The target is an anti-sigma factor antagonist from Leptospiraceae.

Target sequence: MDVQVKDDIRIIKFSGAILKVDSDEIEKELSKLTQSSVKKIILDLTKVHNICSTALGIFVATKRKLKPMNGDIKVIVVDEDLIQLFEITMLDKVFEIFPDLSAAMEGFQLDEEDSN

Starting antibody Fv, with its heavy chain (HC) and light chain (LC) each numbered sequentially: VH: DVQLQESGPSLVKPSQTLSLTCSVTGDTGKFNFRSWIRKFPGNRLEYMGYVFNRGVSTYNPSLKSRISITRDTSKNQYYLDLNSVTTEDTATYYCANFRLGYWGQGTLVTVSA VL: DIVLTQSPATLSVTPGNSVSLSCRASQSVDEQLHWYQQKSHESPRLLIKASNKLESGIPSRFSGSGSGTDFTLSINSVETEDFGMYFCQQYEDDLDTFGGGTKLEIK

Modelled complex:
């Protein structure tokens, strides 16, 4: 798990398989961000081929914590099996999903323009 | 099933803007982006760029100064505008959602005086 | 830009024989590589997704393998309808790129 900073956005890049054993670290890192002034998170799943339900639940819970702060999580997914997982579980209705980082960052810019 | 169809002029003069339309039917997925790809004489394929939800777009850097890809959700259409064309822009132009495996049939655009 | 180099440029084969087509990336694209077939006067047709996943409706004589920088498309027992161009395409970064293609032709 790698964290990058671009402007006021935090980009969290995952790789490989996200298993239940990884969930405590993920929850801890996301909790640090939501307890700070961070409102914009991008989850980069472009190198992920498998993700457990516990981790998905943590992502949903984090989005709910950001909502009162006018924050959001955007997700980058390219793996077809993972896209299908999001569609089957209805997570594509919870998260705005993007094909790459440039698109996800533009999505936050458009959110700012809509609110103004 | 998703179907894509390109339309627009087959002949454009140098320095003009090439404008193409992609009409889409049967779109069923939220994770669908609309891309333009072109095939030059000699079989070289070039990814031009895409437009995605709410008009978010990404362009090939080699084209960035003269390309625009836009959409009209009410008509289920998206558009390519390529400014200041030269004869080197002669190609077959495809609209695609190619990560999901859907391509239009392609339209040959010739740039000639 | 990530450059994809396909080899050979042309491959002549007698129907019934098996072939392998190569695609090499200038840097790692993990498994984020597709294979397409394009016959004369047709649009590209997706064959293999994510390096090794057969697209629905594609005959099982097609298969893909590889990860990182070296990828292979294999066709077991080539049929006459298989002749045409084959392209690889990567989608690891913001800019998708295509290989130069391999022409599969009758020997």

All structures and effects described here come from computational prediction, not measurement, and real binding may differ.

I'd call LC D94→L a predicted loss for binding. In the starting design, our first baseline, this CDR-L3 aspartate hydrogen-bonds to target S102 and rests against target D100 despite their shared negative charge. Leucine removes the repulsion, but the variant has no reliable docking position. A bulky hydrocarbon side chain probably suits this polar patch poorly.

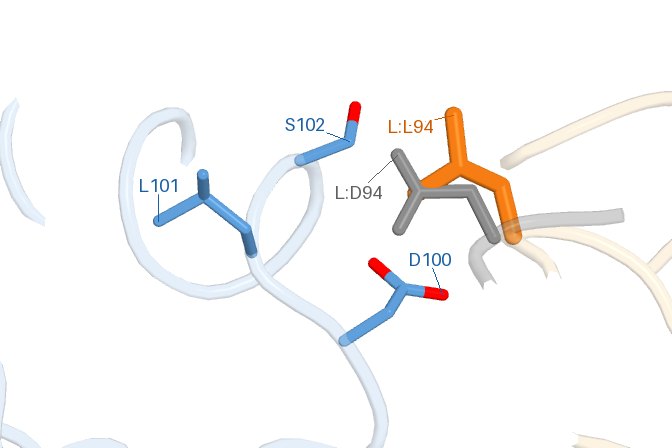
LC D94→L beside target D100, L101 and S102, with the old side chain in gray, the new one in orange and target residues in blue. Only one of the repeated predictions is pictured each time, with dashes for its possible hydrogen bonds; the text counts only contacts that most of the models share.

The modelled interface after LC E92→Y is plausibly as stable as before. The CDR-L3 glutamate forms a salt bridge with target K47, whereas tyrosine hydrogen-bonds to that lysine and lies against it. LC D30 loses its own packing with the lysine. The gains and losses seem to cancel, and the baseline keeps its glutamate.

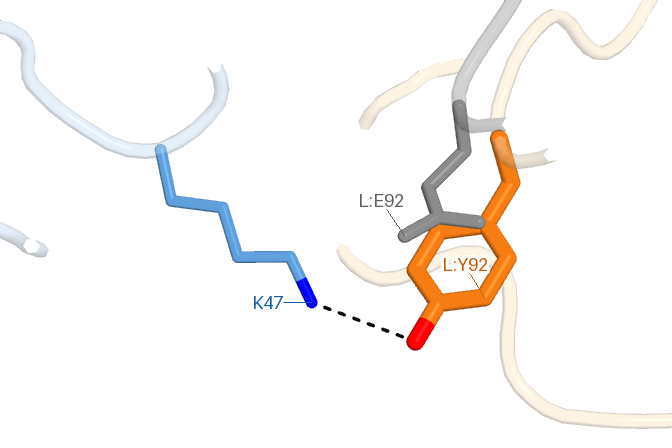
LC E92→Y next to target K47.

At first look, HC R54→G seems to hurt predicted binding badly. This CDR-H2 arginine forms salt bridges with target E96, D111 and D114, hydrogen-bonds to the backbone of target G107 and leans on target L110. That acidic cluster appears to more than repay the nearby positive charge of target K74. Glycine has no side chain to do any of this, and the complex can no longer be modelled with confidence.

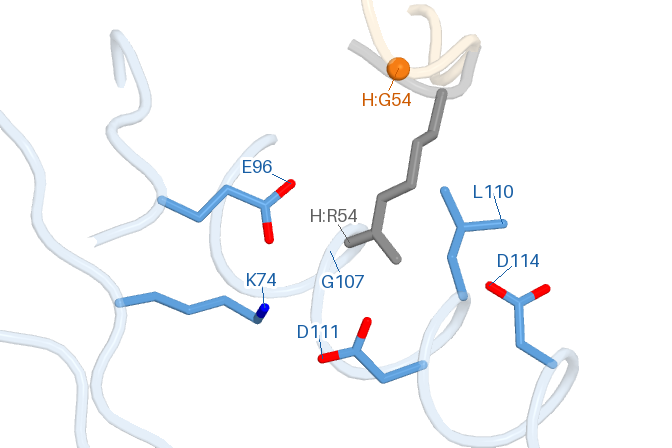
HC R54→G, overlaid on the earlier design's pose, with target K74, E96, G107, L110, D111 and D114.

Relative to the baseline, LC Y91→D makes the antibody a poorer binder in the prediction. The tyrosine in CDR-L3 covers V78, a hydrophobic residue on a target loop. With aspartate, the binder's placement becomes uncertain. A short, charged side chain is costly to shield from water and is probably a poor substitute for a ring against valine.

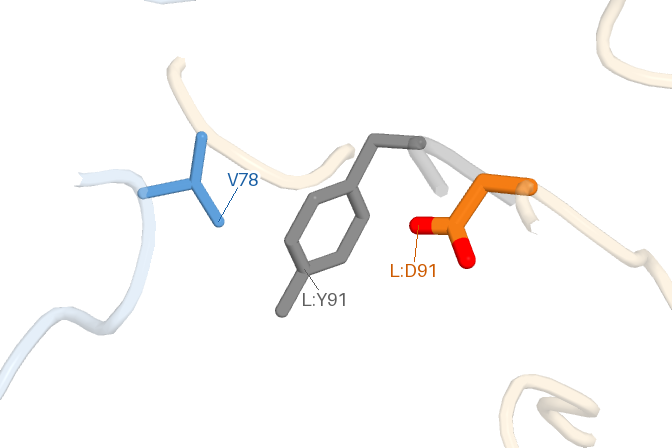
LC Y91→D beside target V78.

The variant carrying LC D94→N matches the baseline in predicted binding. Asparagine keeps the size and polarity of aspartate without the charge. It gives up the hydrogen bond to target S102 and only grazes target D100, L101 and S102, so relief from repulsion may offset the lost contacts. Together with the leucine result, this suggests that the position tolerates a small neutral residue better than a large greasy one. The baseline is unchanged.

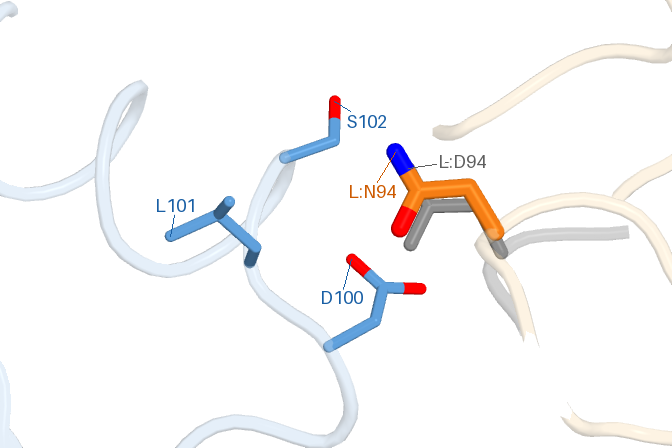
LC D94→N near target D100, L101 and S102.

Predicted affinity following HC R54→Q decreases sharply, and no dependable binding geometry emerges. Glutamine is fairly long and can donate hydrogen bonds, but it cannot reproduce the arginine's salt bridges to target E96, D111 and D114. Since it fares much like glycine, the site likely needs positive charge and reach, beyond simple polarity.

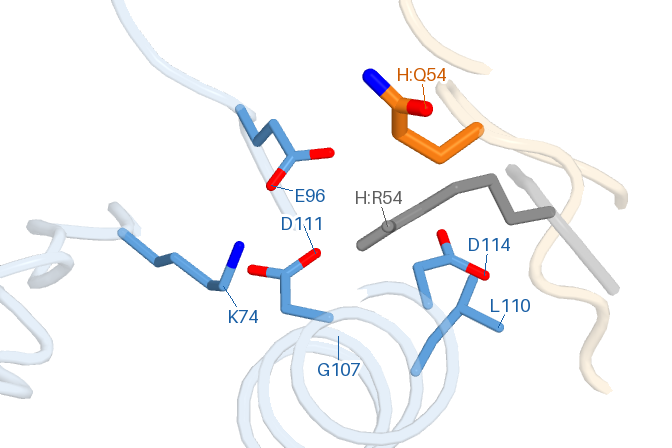
HC R54→Q among target K74, E96, G107, L110, D111 and D114.

I'd rate HC V56→L as neutral for predicted binding. Valine at this CDR-H2 position sits against A103 and E106 on a target helix. The longer leucine meets target F98 and L110 instead, and LC Q32 picks up contact with target K47. One set of packing partners is apparently as good as the other, and valine stays.

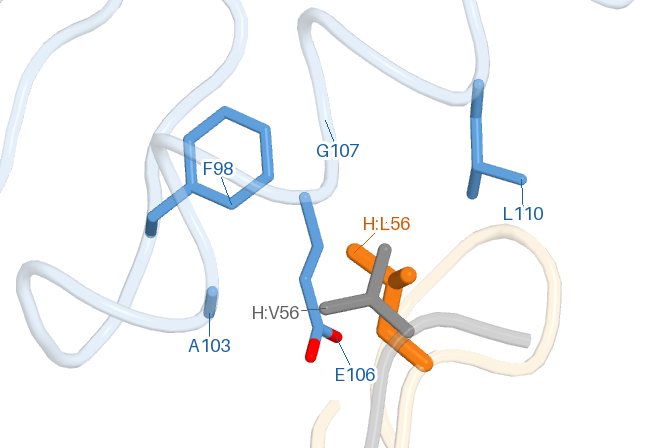
HC V56→L with target F98, A103, E106, G107 and L110.

After HC N53→V/R99→A, the modelled interface is plausibly far less stable. HC N53 in CDR-H2 has no lasting contact with the target, and HC R99 in CDR-H3 only brushes target V78 and P99. Even so, the variant does not dock convincingly. Such light contacts don't explain so large a loss. Either residue might support the shape of its loop, but the two replacements cannot be judged separately.

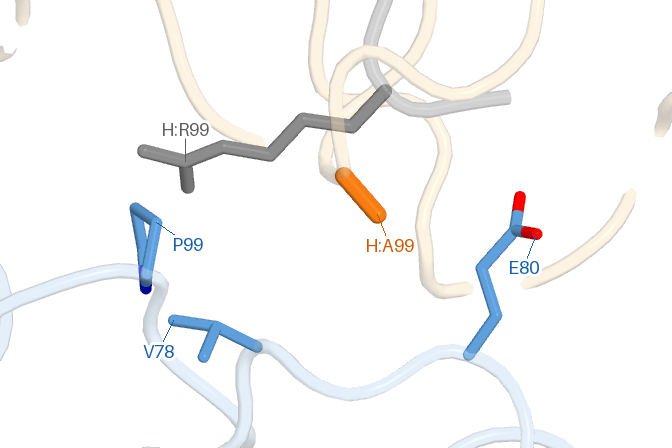
HC R99→A with target V78, E80 and P99.

A quick assessment of HC F31→Y/LC D94→G is that it seems to help predicted binding. The CDR-H1 phenylalanine nestles against target I83, I97 and P99. Tyrosine preserves that packing and adds a hydrogen bond to the backbone of target V77. Meanwhile, glycine at LC 94 gives up steady contact with the target, shedding both the bond to target S102 and the repulsion with target D100. Either replacement could contribute, and both are carried into the new baseline.

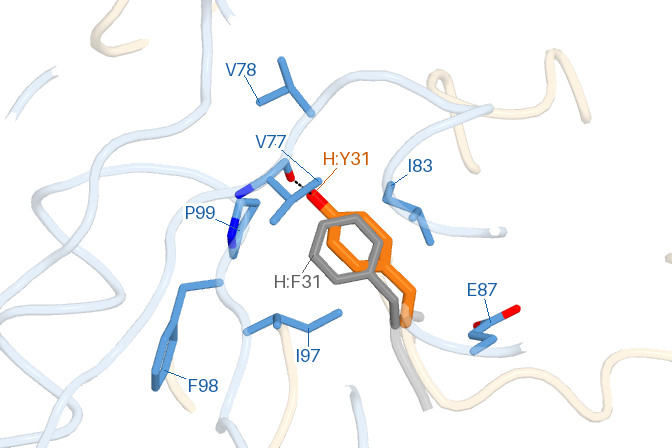
HC F31→Y with target V77, V78, I83, E87, I97, F98 and P99.

Compared with this baseline, HC G29→A gives a poorer predicted binder. Glycine and alanine both make only glancing contact with target E87, so the contacts offer no explanation. Glycine can adopt backbone angles that alanine disfavors, which may matter for the CDR-H1 loop that presents HC Y31. The glycine is retained.

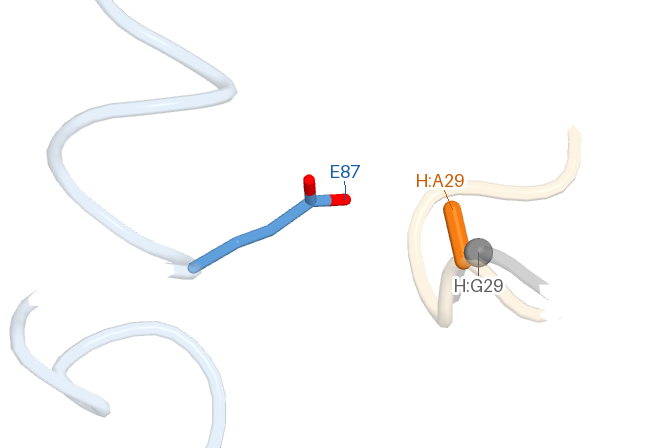
HC G29→A near target E87.

The pair HC F52→Y/S57→T underperforms the baseline in the prediction. The CDR-H2 phenylalanine lies along the target loop formed by I97, F98 and P99. Tyrosine holds the same contacts and adds a hydrogen bond to the backbone of target I97, while serine and threonine at HC 57 both just skim target E106. The extra bond does not guarantee a better design, though this variant alone cannot show which replacement is responsible.

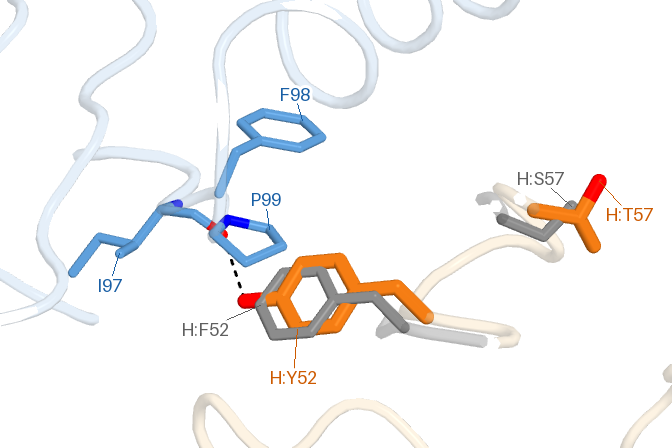
HC F52→Y/S57→T with target I97, F98 and P99.

With HC R54→N/L100→Y, computed affinity falls far below that of the baseline. Asparagine is too short and lacks the charge to replace the arginine's salt bridges with target E96, D111 and D114. HC L100 in CDR-H3 makes only marginal contact with target E80, and the tyrosine's contacts are unknown because the variant has no trustworthy pose. Losing the arginine is a likely cause, given the earlier results there, but the tyrosine may add to the damage.

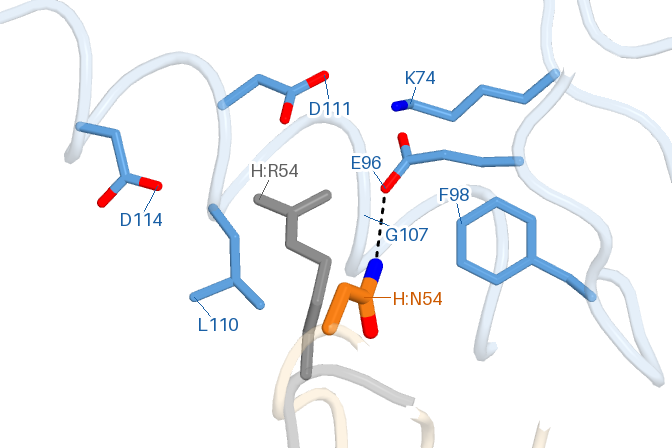
HC R54→N with target K74, E96, F98, G107, L110, D111 and D114.

I'd count HC F52→Y on its own as a loss for predicted binding. This time the tyrosine hydrogen-bonds to target E96 and rests on target E96 and F98, leaving target I97 and P99. Other packing slips too: HC Y31 loses target P99, HC R54 loses target E96, and HC V56 loses target A103. Accommodating the hydroxyl seems to disturb a close fit, so phenylalanine remains.

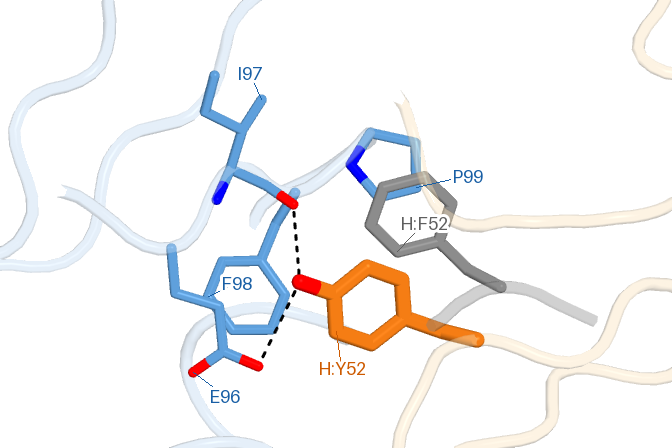
HC F52→Y against target E96, I97, F98 and P99.

The predicted interface after LC L95→K is plausibly more stable. Neither leucine nor lysine at this CDR-L3 position has a persistent contact with the target, so direct interactions don't account for the gain. Added positive charge might suit the many acidic residues on this face of the target, or the loop might settle differently. The lysine joins the baseline.

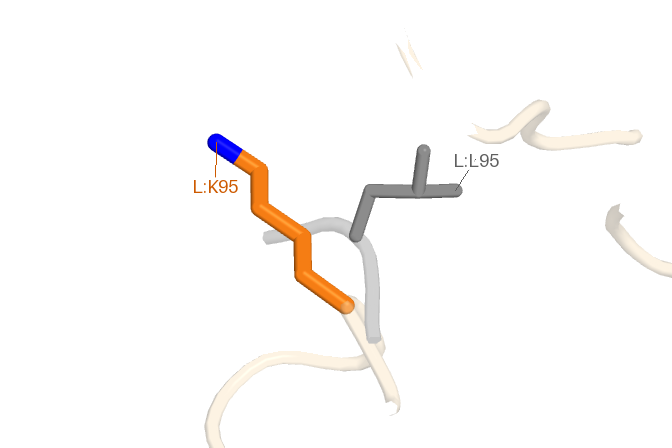
LC L95→K, with no target residue close enough to be drawn.

On a first reading, HC F52→Y/R54→N seems to damage predicted binding severely. The baseline uses these CDR-H2 residues to cover target I97, F98 and P99 and to pair with target E96, D111 and D114. With both replaced, the model cannot place the binder reliably. This agrees with earlier variants at both positions, although the loss cannot be divided between them.

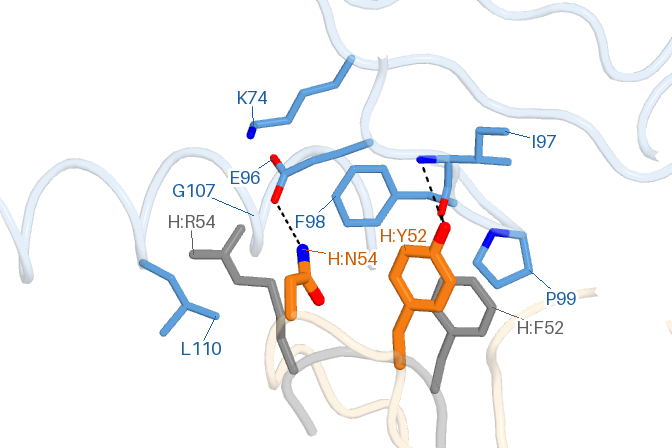
HC F52→Y/R54→N with target K74, E96, I97, F98, P99, G107 and L110.

Against the baseline that now carries LC K95, HC F52→Y makes a much poorer predicted binder. The tyrosine keeps the phenylalanine's packing on target I97, F98 and P99 and hydrogen-bonds to the backbone of target I97. However, HC Y31 gains contact with target D92 while losing its bond to the target V77 backbone and its packing on target P99. The details vary between models, but in both single-replacement variants the added hydroxyl appears to unsettle HC Y31.

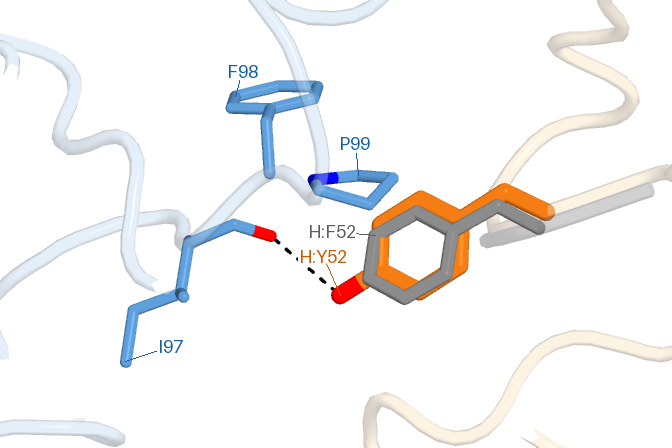
HC F52→Y beside target I97, F98 and P99.

The variant with HC S57→T alone outperforms the baseline in predicted binding and is carried forward. Neither side chain at this CDR-H2 position holds a steady contact with the target, so the reason is unclear. Threonine's branched side chain may steady the backbone next to HC V56. The result also suggests that the tyrosine was the liability in HC F52→Y/S57→T, although that pair was made on an earlier baseline.

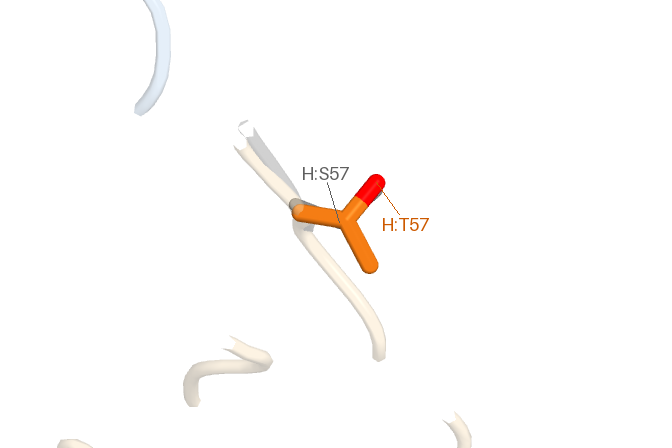
HC S57→T, with no target residue near enough to be drawn.

The best design combines HC F31→Y/S57→T with LC D94→G/L95→K. It is predicted to bind far better than the starting antibody, and its interface is modelled with confidence.

Final sequence: VH: DVQLQESGPSLVKPSQTLSLTCSVTGDTGKYNFRSWIRKFPGNRLEYMGYVFNRGVTTYNPSLKSRISITRDTSKNQYYLDLNSVTTEDTATYYCANFRLGYWGQGTLVTVSA VL: DIVLTQSPATLSVTPGNSVSLSCRASQSVDEQLHWYQQKSHESPRLLIKASNKLESGIPSRFSGSGSGTDFTLSINSVETEDFGMYFCQQYEDGKDTFGGGTKLEIK

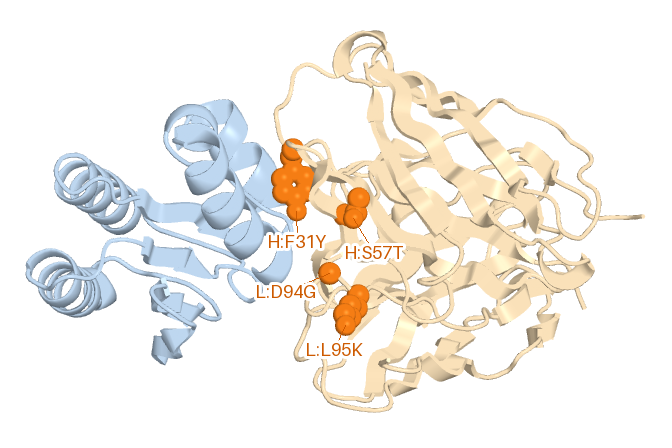
The final complex, with the target in pale blue, the binder in pale orange and side chains that differ from the start as orange spheres.

The predictions favor a binder that covers the target's hydrophobic patch with aromatic rings and meets the surrounding charges with opposite ones. Arginine at HC 54 serves target E96, D111 and D114, and every variant that makes it shorter and uncharged fares far worse. HC 52 prefers phenylalanine over tyrosine against target I97, F98 and P99. Tyrosine fits at HC 31, where it packs on target I83, I97 and P99 and reaches the V77 backbone, and at LC 91 over target V78. HC 56 accepts valine or leucine.

Around this core, LC D30 and E92 pair with target K47, though tyrosine can stand in at LC 92. Left unchanged throughout, LC K49 pairs with target E80 and D81, and HC Y50 hydrogen-bonds to target D100. The models also favor a small residue at LC 94, glycine at HC 29, and lysine at LC 95 and threonine at HC 57, the last two without steady target contact. They disfavor leucine at LC 94, aspartate at LC 91, the combination HC N53→V/R99→A, and a new hydrogen bond that comes at the expense of neighboring contacts.